# Side-chain replacements in a nanobody against PTS Man IIB

A methionine on a helix of PTS Man IIB, a protein from Bacilli, sat at the center of the modeled binding site, surrounded by the starting nanobody's framework and all three CDR loops. Every structure and binding effect described here was computed, and none was tested experimentally.

Target sequence: MISLLRADDRLVHGLVAVSWTNQLHPDILLVANDHAANDAMTKMTMKLAKPAGVTLGIKDLKTSAKILNSSKYANKKIFVVTINVQDAFTLKQQVSDINKVNIGTAGIHYENAVSVLPQIKMTAEEFKYAKQLNDQGVEVFAQVTPTAESLNYSGIAKAFNK

Starting binder: EVQLLESGGGEVQPGGSLRLSCAASGFTISDYIMSWYRQAPGKQREWVSVINTAGKIGYAESVKGRFTISRDNAKNTLYLQMSSLRAEDTAVYYCAKVEPEYLGRLHLYWGQGTLVTVKP

Modelled complex:
Amino acid sequence: MISLLRADDRLVHGLVAVSWTNQLHPDILLVANDHAANDAMTKMTMKLAKPAGVTLGIKDLKTSAKILNSSKYANKKIFVVTINVQDAFTLKQQVSDINKVNIGTAGIHYENAVSVLPQIKMTAEEFKYAKQLNDQGVEVFAQVTPTAESLNYSGIAKAFNK
Amino acid sequence: EVQLLESGGGEVQPGGSLRLSCAASGFTISDYIMSWYRQAPGKQREWVSVINTAGKIGYAESVKGRFTISRDNAKNTLYLQMSSLRAEDTAVYYCAKVEPEYLGRLHLYWGQGTLVTVKP
Repeated sequence: MISLLRADDRLVHGLVAVSWTNQLHPDILLVANDHAANDAMTKMTMKLAKPAGVTLGIKDLKTSAKILNSSKYANKKIFVVTINVQDAFTLKQQVSDINKVNIGTAGIHYENAVSVLPQIKMTAEEFKYAKQLNDQGVEVFAQVTPTAESLNYSGIAKAFNK
Repeated sequence: EVQLLESGGGEVQPGGSLRLSCAASGFTISDYIMSWYRQAPGKQREWVSVINTAGKIGYAESVKGRFTISRDNAKNTLYLQMSSLRAEDTAVYYCAKVEPEYLGRLHLYWGQGTLVTVKP
């Protein structure tokens, strides 16, 4: 079961990953990212930052889709992290059971990004993919931490187009 | 200005030990992820060890059990204690300050390196 997919441009760093893990209580934290899957140092930094009691997987997008579709993990609660909304959309095209997508800390370092919440900015490209996910029936919401202010898709669209 | 100065390299016999030091200036090492890398002749630079801000430590499999990373916050200095050295450990060793970059990448500030030669 895929409990949440979060787009976060820092992947698994610091207290943000811990706070969502404490809320979700997943069996598996799956980082779906091509670069991280192939870099030993990046993998180790995430392993050292992972919350206790969670199995960490760091896989490229193709392998992540295979894992998420595997009957072997059907009874596991999986929290998925991608670096941006485009990769979340790419996984959704291959994994029908992605039903809930969180837009986390993203876009602040892109020149043309629009603020939808104080700590969340989106480029037009990211908003395009968020709209496509929403059109496919995915629950899309922006929220930095589980206790922070949250915007559903309509709130994101209103803030982005303001 | 960020500066990292490695020292402690030299020639050693197989099975020997060396302690590398990395004196940092321009920043506080305990506020950052700190790492050791190495580059053998004709090879790409490879990761050796890392210590994060909470003091958690990771090692590359090829050095695990033989190398120990540590830091002295009062001296703002990173160390790599190397033991049971082998010919394949011959390389230039680099200290690195590590910052998370966007898009799941790491940005690294490098020192100049110190040469370790393990004689056959």

Numbering runs sequentially along each chain, and residues are the binder's unless marked as the target's. Initially, S35, Y37, W47, V50, V98 and L106 enclosed target M41, while CDR3 also reached target D9, H35 and H109. Each variant was compared with its parent sequence, the best design up to that point.

## S35R and Y102W

Modeling S35R with Y102W suggested far poorer binding. S35 had rested against target M41 and Y102 against target H109, but the variant could not be placed reliably. A long, charged arginine may have fitted badly beside the methionine, though the tryptophan could also have contributed.

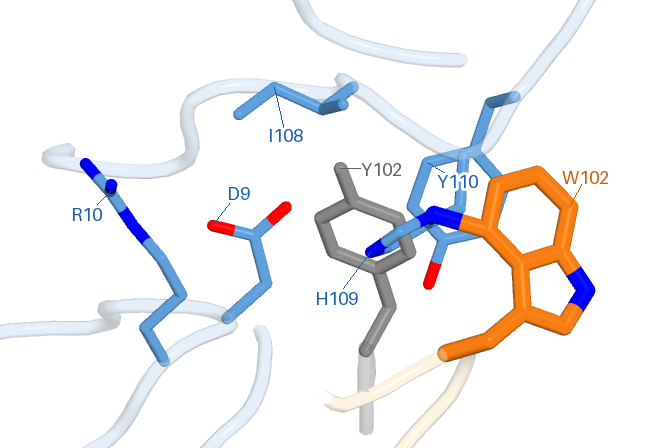
Y102W, with the old side chain gray, the new one orange, and target residues including D9, H109 and Y110 blue. The close-ups each come from a single predicted structure, whose polar contacts are dashed; the text counts only contacts that most of the models share.

## K56L and Y102N

Together, K56L and Y102N left predicted affinity about the same. Leucine kept the contact with target L48, and asparagine the one with target H109, suggesting some tolerance at both positions. The parent sequence was retained.

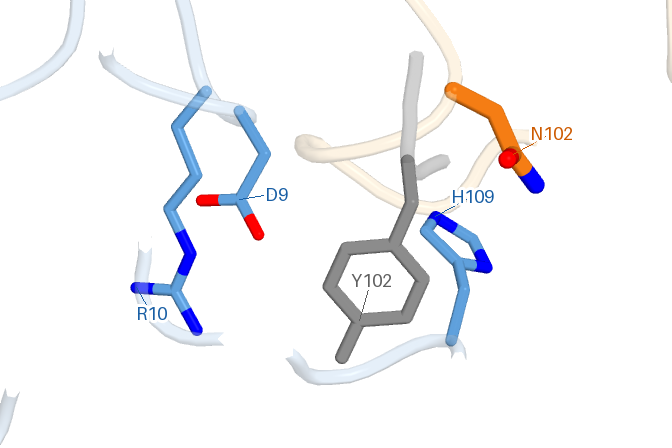
Y102N beside target D9, R10 and H109.

## G104D and L106Y

For G104D with L106Y, the computed verdict was stabilizing for binding. D104 settled against target I83, which glycine had only grazed. Y106 preserved the packing on target M41 and T42 and added a hydrogen bond to target T45, as a ring bearing a hydroxyl can. L103 traded its backbone bond with target D9 for contact with target L11, and R105 left target H35. Both replacements were carried forward.

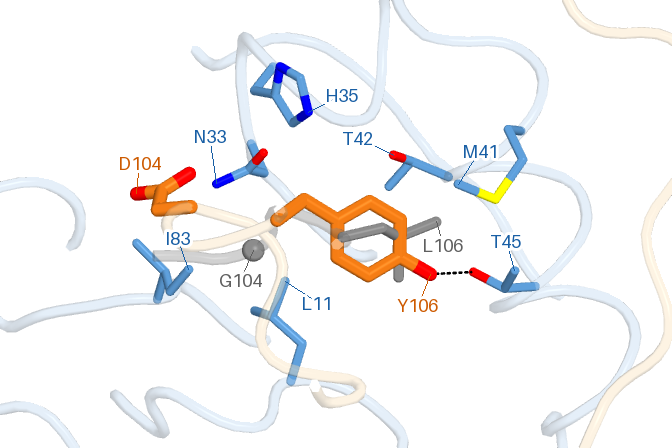
G104D and L106Y with target M41, T42, T45 and I83.

## S35W, V98L, E101T and Y106I

The S35W, V98L, E101T and Y106I variant looked like a large step backward in the model. No dependable complex emerged. Positions 35, 98 and 106 had all bordered target M41, so reshaping them together may have spoiled its enclosure.

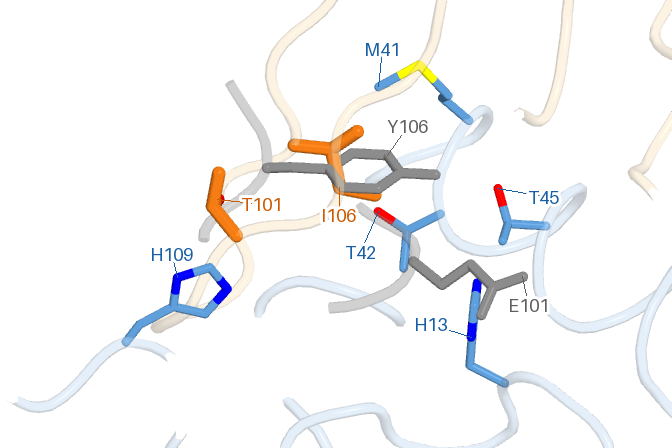
Y106I and E101T with target M41, T42, T45 and H109.

## E101Q and D104V

E101Q with D104V was predicted to be roughly neutral for binding. Valine kept the contact with target I83 and added target L11, while Q101 only brushed the target. K56 lost a hydrogen bond to the backbone of target L48, possibly offsetting the extra packing. Neither replacement was kept.

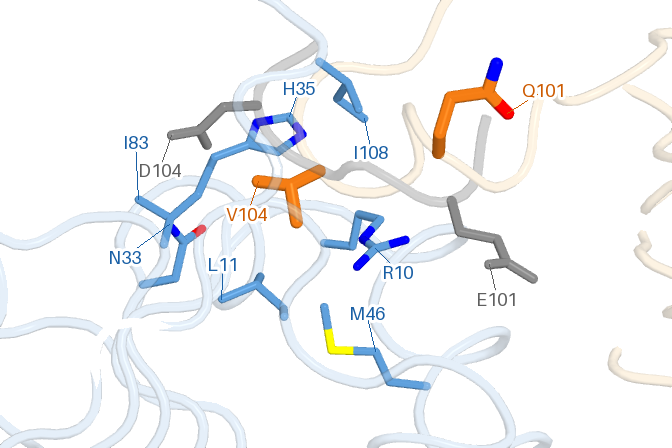
D104V and E101Q with target R10, L11, I83 and I108.

## G58A and Y106A

Modeling G58A with Y106A pointed to much weaker binding. A58 gained contact with target M44 as V50 lost it, and A106 gave up tyrosine's interactions with target M41, T42 and T45. Removing the ring from the helix surface seemed the likelier cause.

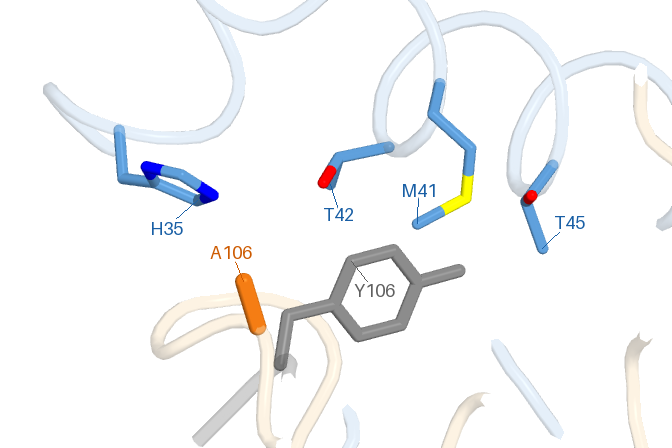
Y106A near target H35, M41, T42 and T45.

## P100I and L103G

The P100I and L103G replacements increased predicted affinity. I100 reached target H13, whereas proline had only skimmed target H109. G103 surrendered leucine's packing on target L11 and M46 but restored the backbone hydrogen bond with target D9. Y106 switched its hydrogen bond from target T45 to target H13, while V50 stopped packing against target M41 and K56 lost its bond to target L48. Removing proline and introducing glycine may have freed the loop to settle differently. This variant became the parent sequence.

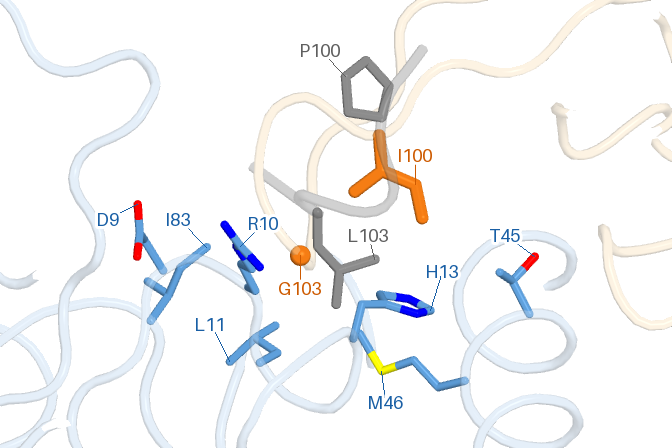
L103G and P100I with target D9, L11, H13 and M46.

## I100V and D104T

For I100V with D104T, the prediction was destabilizing for binding. The shorter valine no longer reached target H13. T104 made broad packing contacts but lacked the hydrogen bonds that D104 had by then formed with target N33 and, through its backbone, target H35. Packing apparently did not cover these losses.

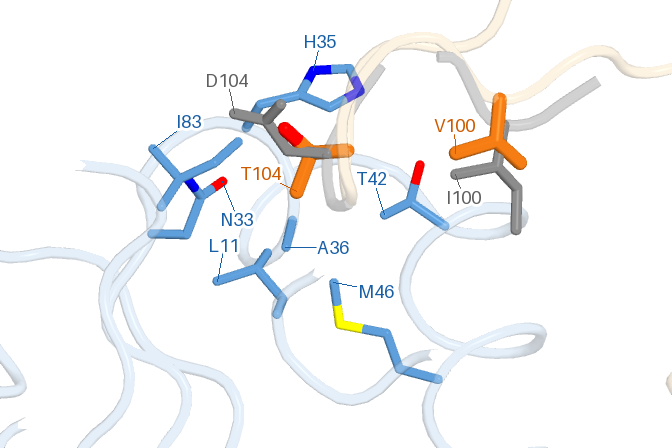
D104T and I100V with target L11, N33, H35 and I83.

## V50Y, E101T, G103L and D104I

The V50Y, E101T, G103L and D104I variant looked like a major setback for predicted binding. Its placement was too uncertain to interpret. Hydrophobic bulk at 103 and 104 might have disturbed the bonds to target D9 and N33, but no replacement could be singled out.

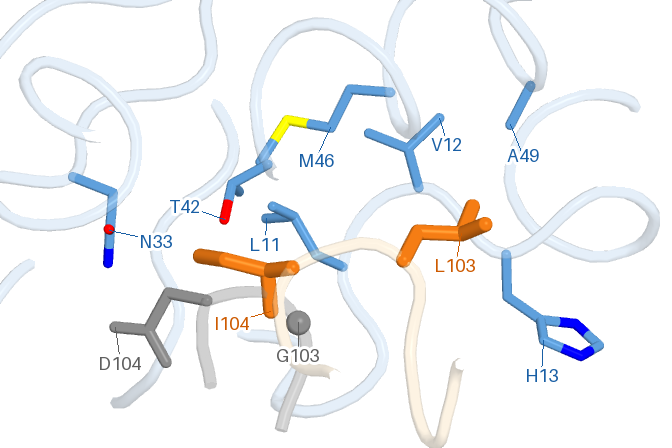
D104I and G103L with target L11, H13, N33 and M46.

## G103N and D104E

Relative to the parent sequence, G103N with D104E was predicted to be detrimental. N103 lost the backbone bond with target D9. E104 still lay against target H35 and I83 but no longer bonded to target N33, suggesting that negative charge alone was not enough without the matching geometry.

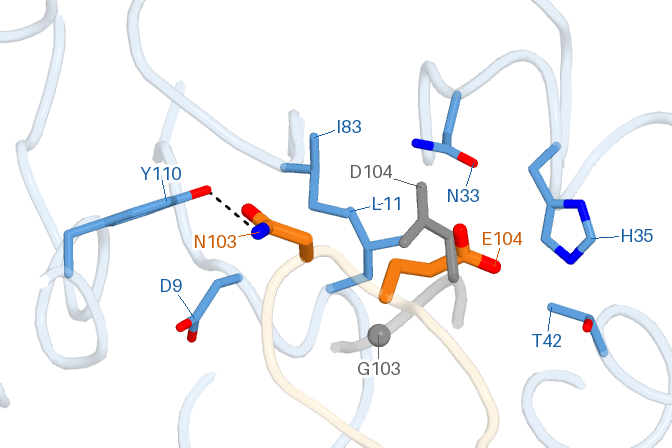
D104E and G103N with target D9, N33, H35 and I83.

## S35D and D104P

Modeling S35D with D104P suggested poorer binding. Proline, which has neither a carboxylate nor a backbone NH, kept the local packing but lost the hydrogen bonds to target N33 and H35. D35 pressed a charge against nonpolar target M41, another plausible cost.

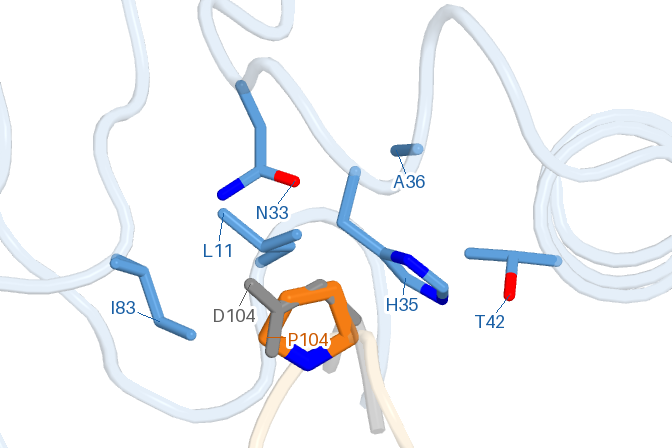
D104P among target L11, N33, H35 and I83.

## E101M, Y102D, G103L and Y106I

Combining E101M, Y102D, G103L and Y106I sharply decreased predicted affinity. The model found no convincing arrangement. The parent sequence had used Y102 at target H109 and Y110, G103 at target D9, and Y106 along the helix, so several anchors were probably disturbed at once.

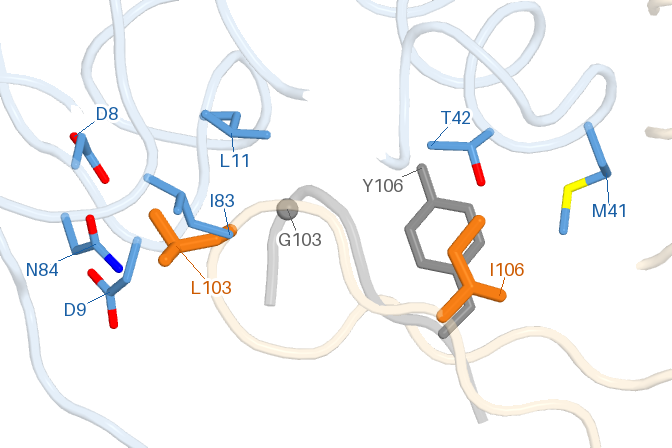
Y106I and G103L, with the variant laid onto the earlier design's pose, near target D9, L11, M41 and T42.

## N52S, I100V, G103Y and Y106R

For N52S, I100V, G103Y and Y106R, the computed verdict was destabilizing. V100 met target R10 instead of H13, and Y103 lay against target Y110 without the backbone bond to target D9. R106 only grazed the helix, and D104 lost its bonds to target N33 and H35. Gains by I33 and K56 apparently could not compensate.

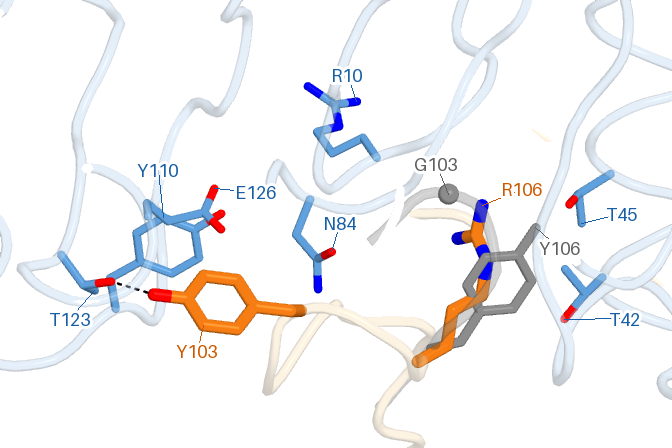
G103Y and Y106R, with the old binder laid onto the new pose, near target R10, T42, T45 and Y110.

## K56R, E101I, H107K and L108F

The K56R, E101I, H107K and L108F variant looked like an improvement in the model. Arginine kept lysine's packing on target L48 and added a hydrogen bond to its backbone, a natural partner for a guanidinium group. The other new side chains made little or no target contact, while D104 and Y106 lost their bonds to target H35 and H13, respectively. The contacts therefore explained the gain only partly, and R56 could not be credited alone. All four replacements entered the parent sequence.

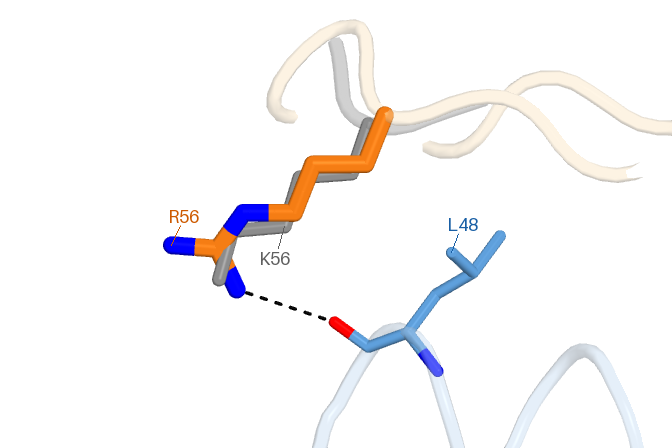
K56R beside target L48.

## R56F, Y102H, G103D and D104N

R56F, Y102H, G103D and D104N together were predicted to be highly detrimental. Phenylalanine still touched target L48 but could not bond to its backbone. D103 kept the backbone bond with target D9 while bringing their negative charges close, and N104 lost contact with target N33, H35 and I83. Repulsion and lost anchoring probably outweighed the new hydrogen bonds, including one from D103 to target Y110.

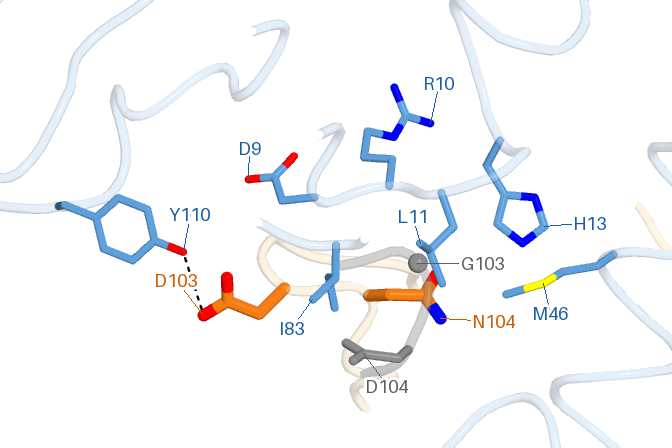
D104N and G103D with target D9, L11, I83 and Y110.

## V50L and I101T

Modeling V50L with I101T indicated weaker binding. Leucine packed against target M41 and M44, which valine had only brushed, but Y37 lost its contact with target M41. Position 101 stayed marginal. The larger side chain may have shifted the framework's fit, although hydrogen bonds regained by D104 and Y106 left the explanation uncertain.

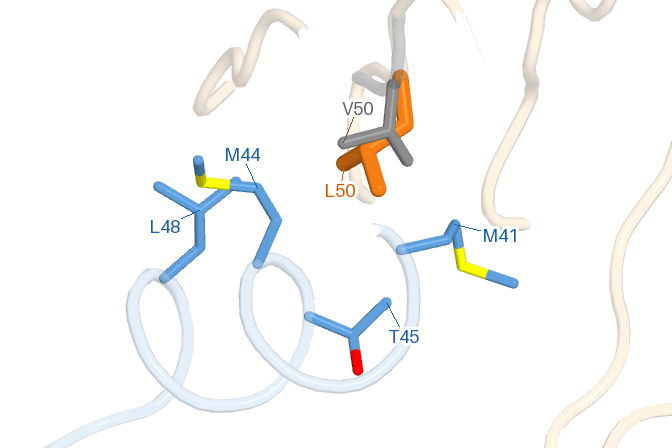
V50L with target M41, M44, T45 and L48.

## I33L, R56K, G58R and G103R

The I33L, R56K, G58R and G103R replacements greatly reduced predicted affinity. No trustworthy pose remained. The glycines had sat near target M44 and L48 (position 58) and target D9 (position 103), where arginines may have lacked room. The parent sequence stood.

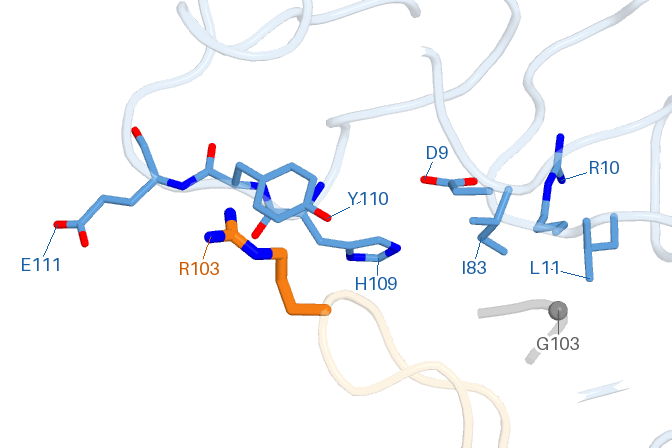
G103R, with the variant laid onto the earlier design's pose, near target D9, R10, L11 and Y110.

## The resulting design

The best design carried K56R, P100I, E101I, L103G, G104D, L106Y, H107K and L108F. It was predicted to bind far better than the starting nanobody, with a confidently modeled interface.

Final binder: EVQLLESGGGEVQPGGSLRLSCAASGFTISDYIMSWYRQAPGKQREWVSVINTAGRIGYAESVKGRFTISRDNAKNTLYLQMSSLRAEDTAVYYCAKVEIIYGDRYKFYWGQGTLVTVKP

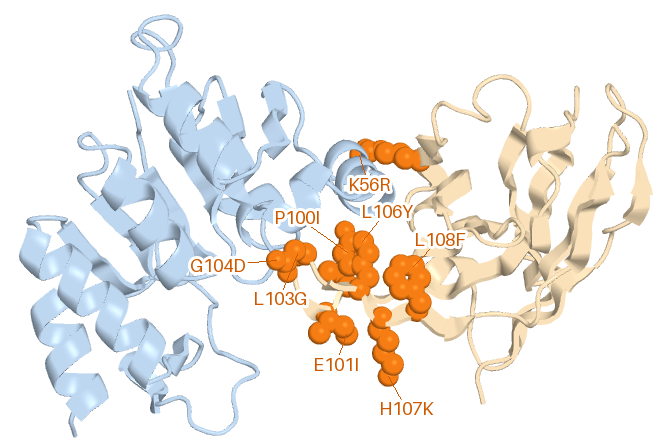
The final complex, with the target pale blue, the binder pale orange, and side chains that differ from the start as orange spheres.

## What the predictions favored

Along the target helix, the predictions favored a largely nonpolar enclosure of target M41 by Y37, W47, V98 and Y106, with the last also covering target T42 and T45. Arginine at 56 offered both packing and a hydrogen bond at target L48. In CDR3, the preferred combination was an isoleucine at 100 long enough to reach target H13, a glycine at 103 paired backbone to backbone with target D9, and a short aspartate at 104 bonded to target N33. Y102 covered target H109, though asparagine was tolerated there early on, as was valine at 104.

The predictions argued against bulk or charge at 35, larger residues at 50, removing Y106, and replacing G103 or D104 once both were in place, particularly with an acid next to target D9. Because every variant combined replacements, these preferences remained inferences about residues acting together.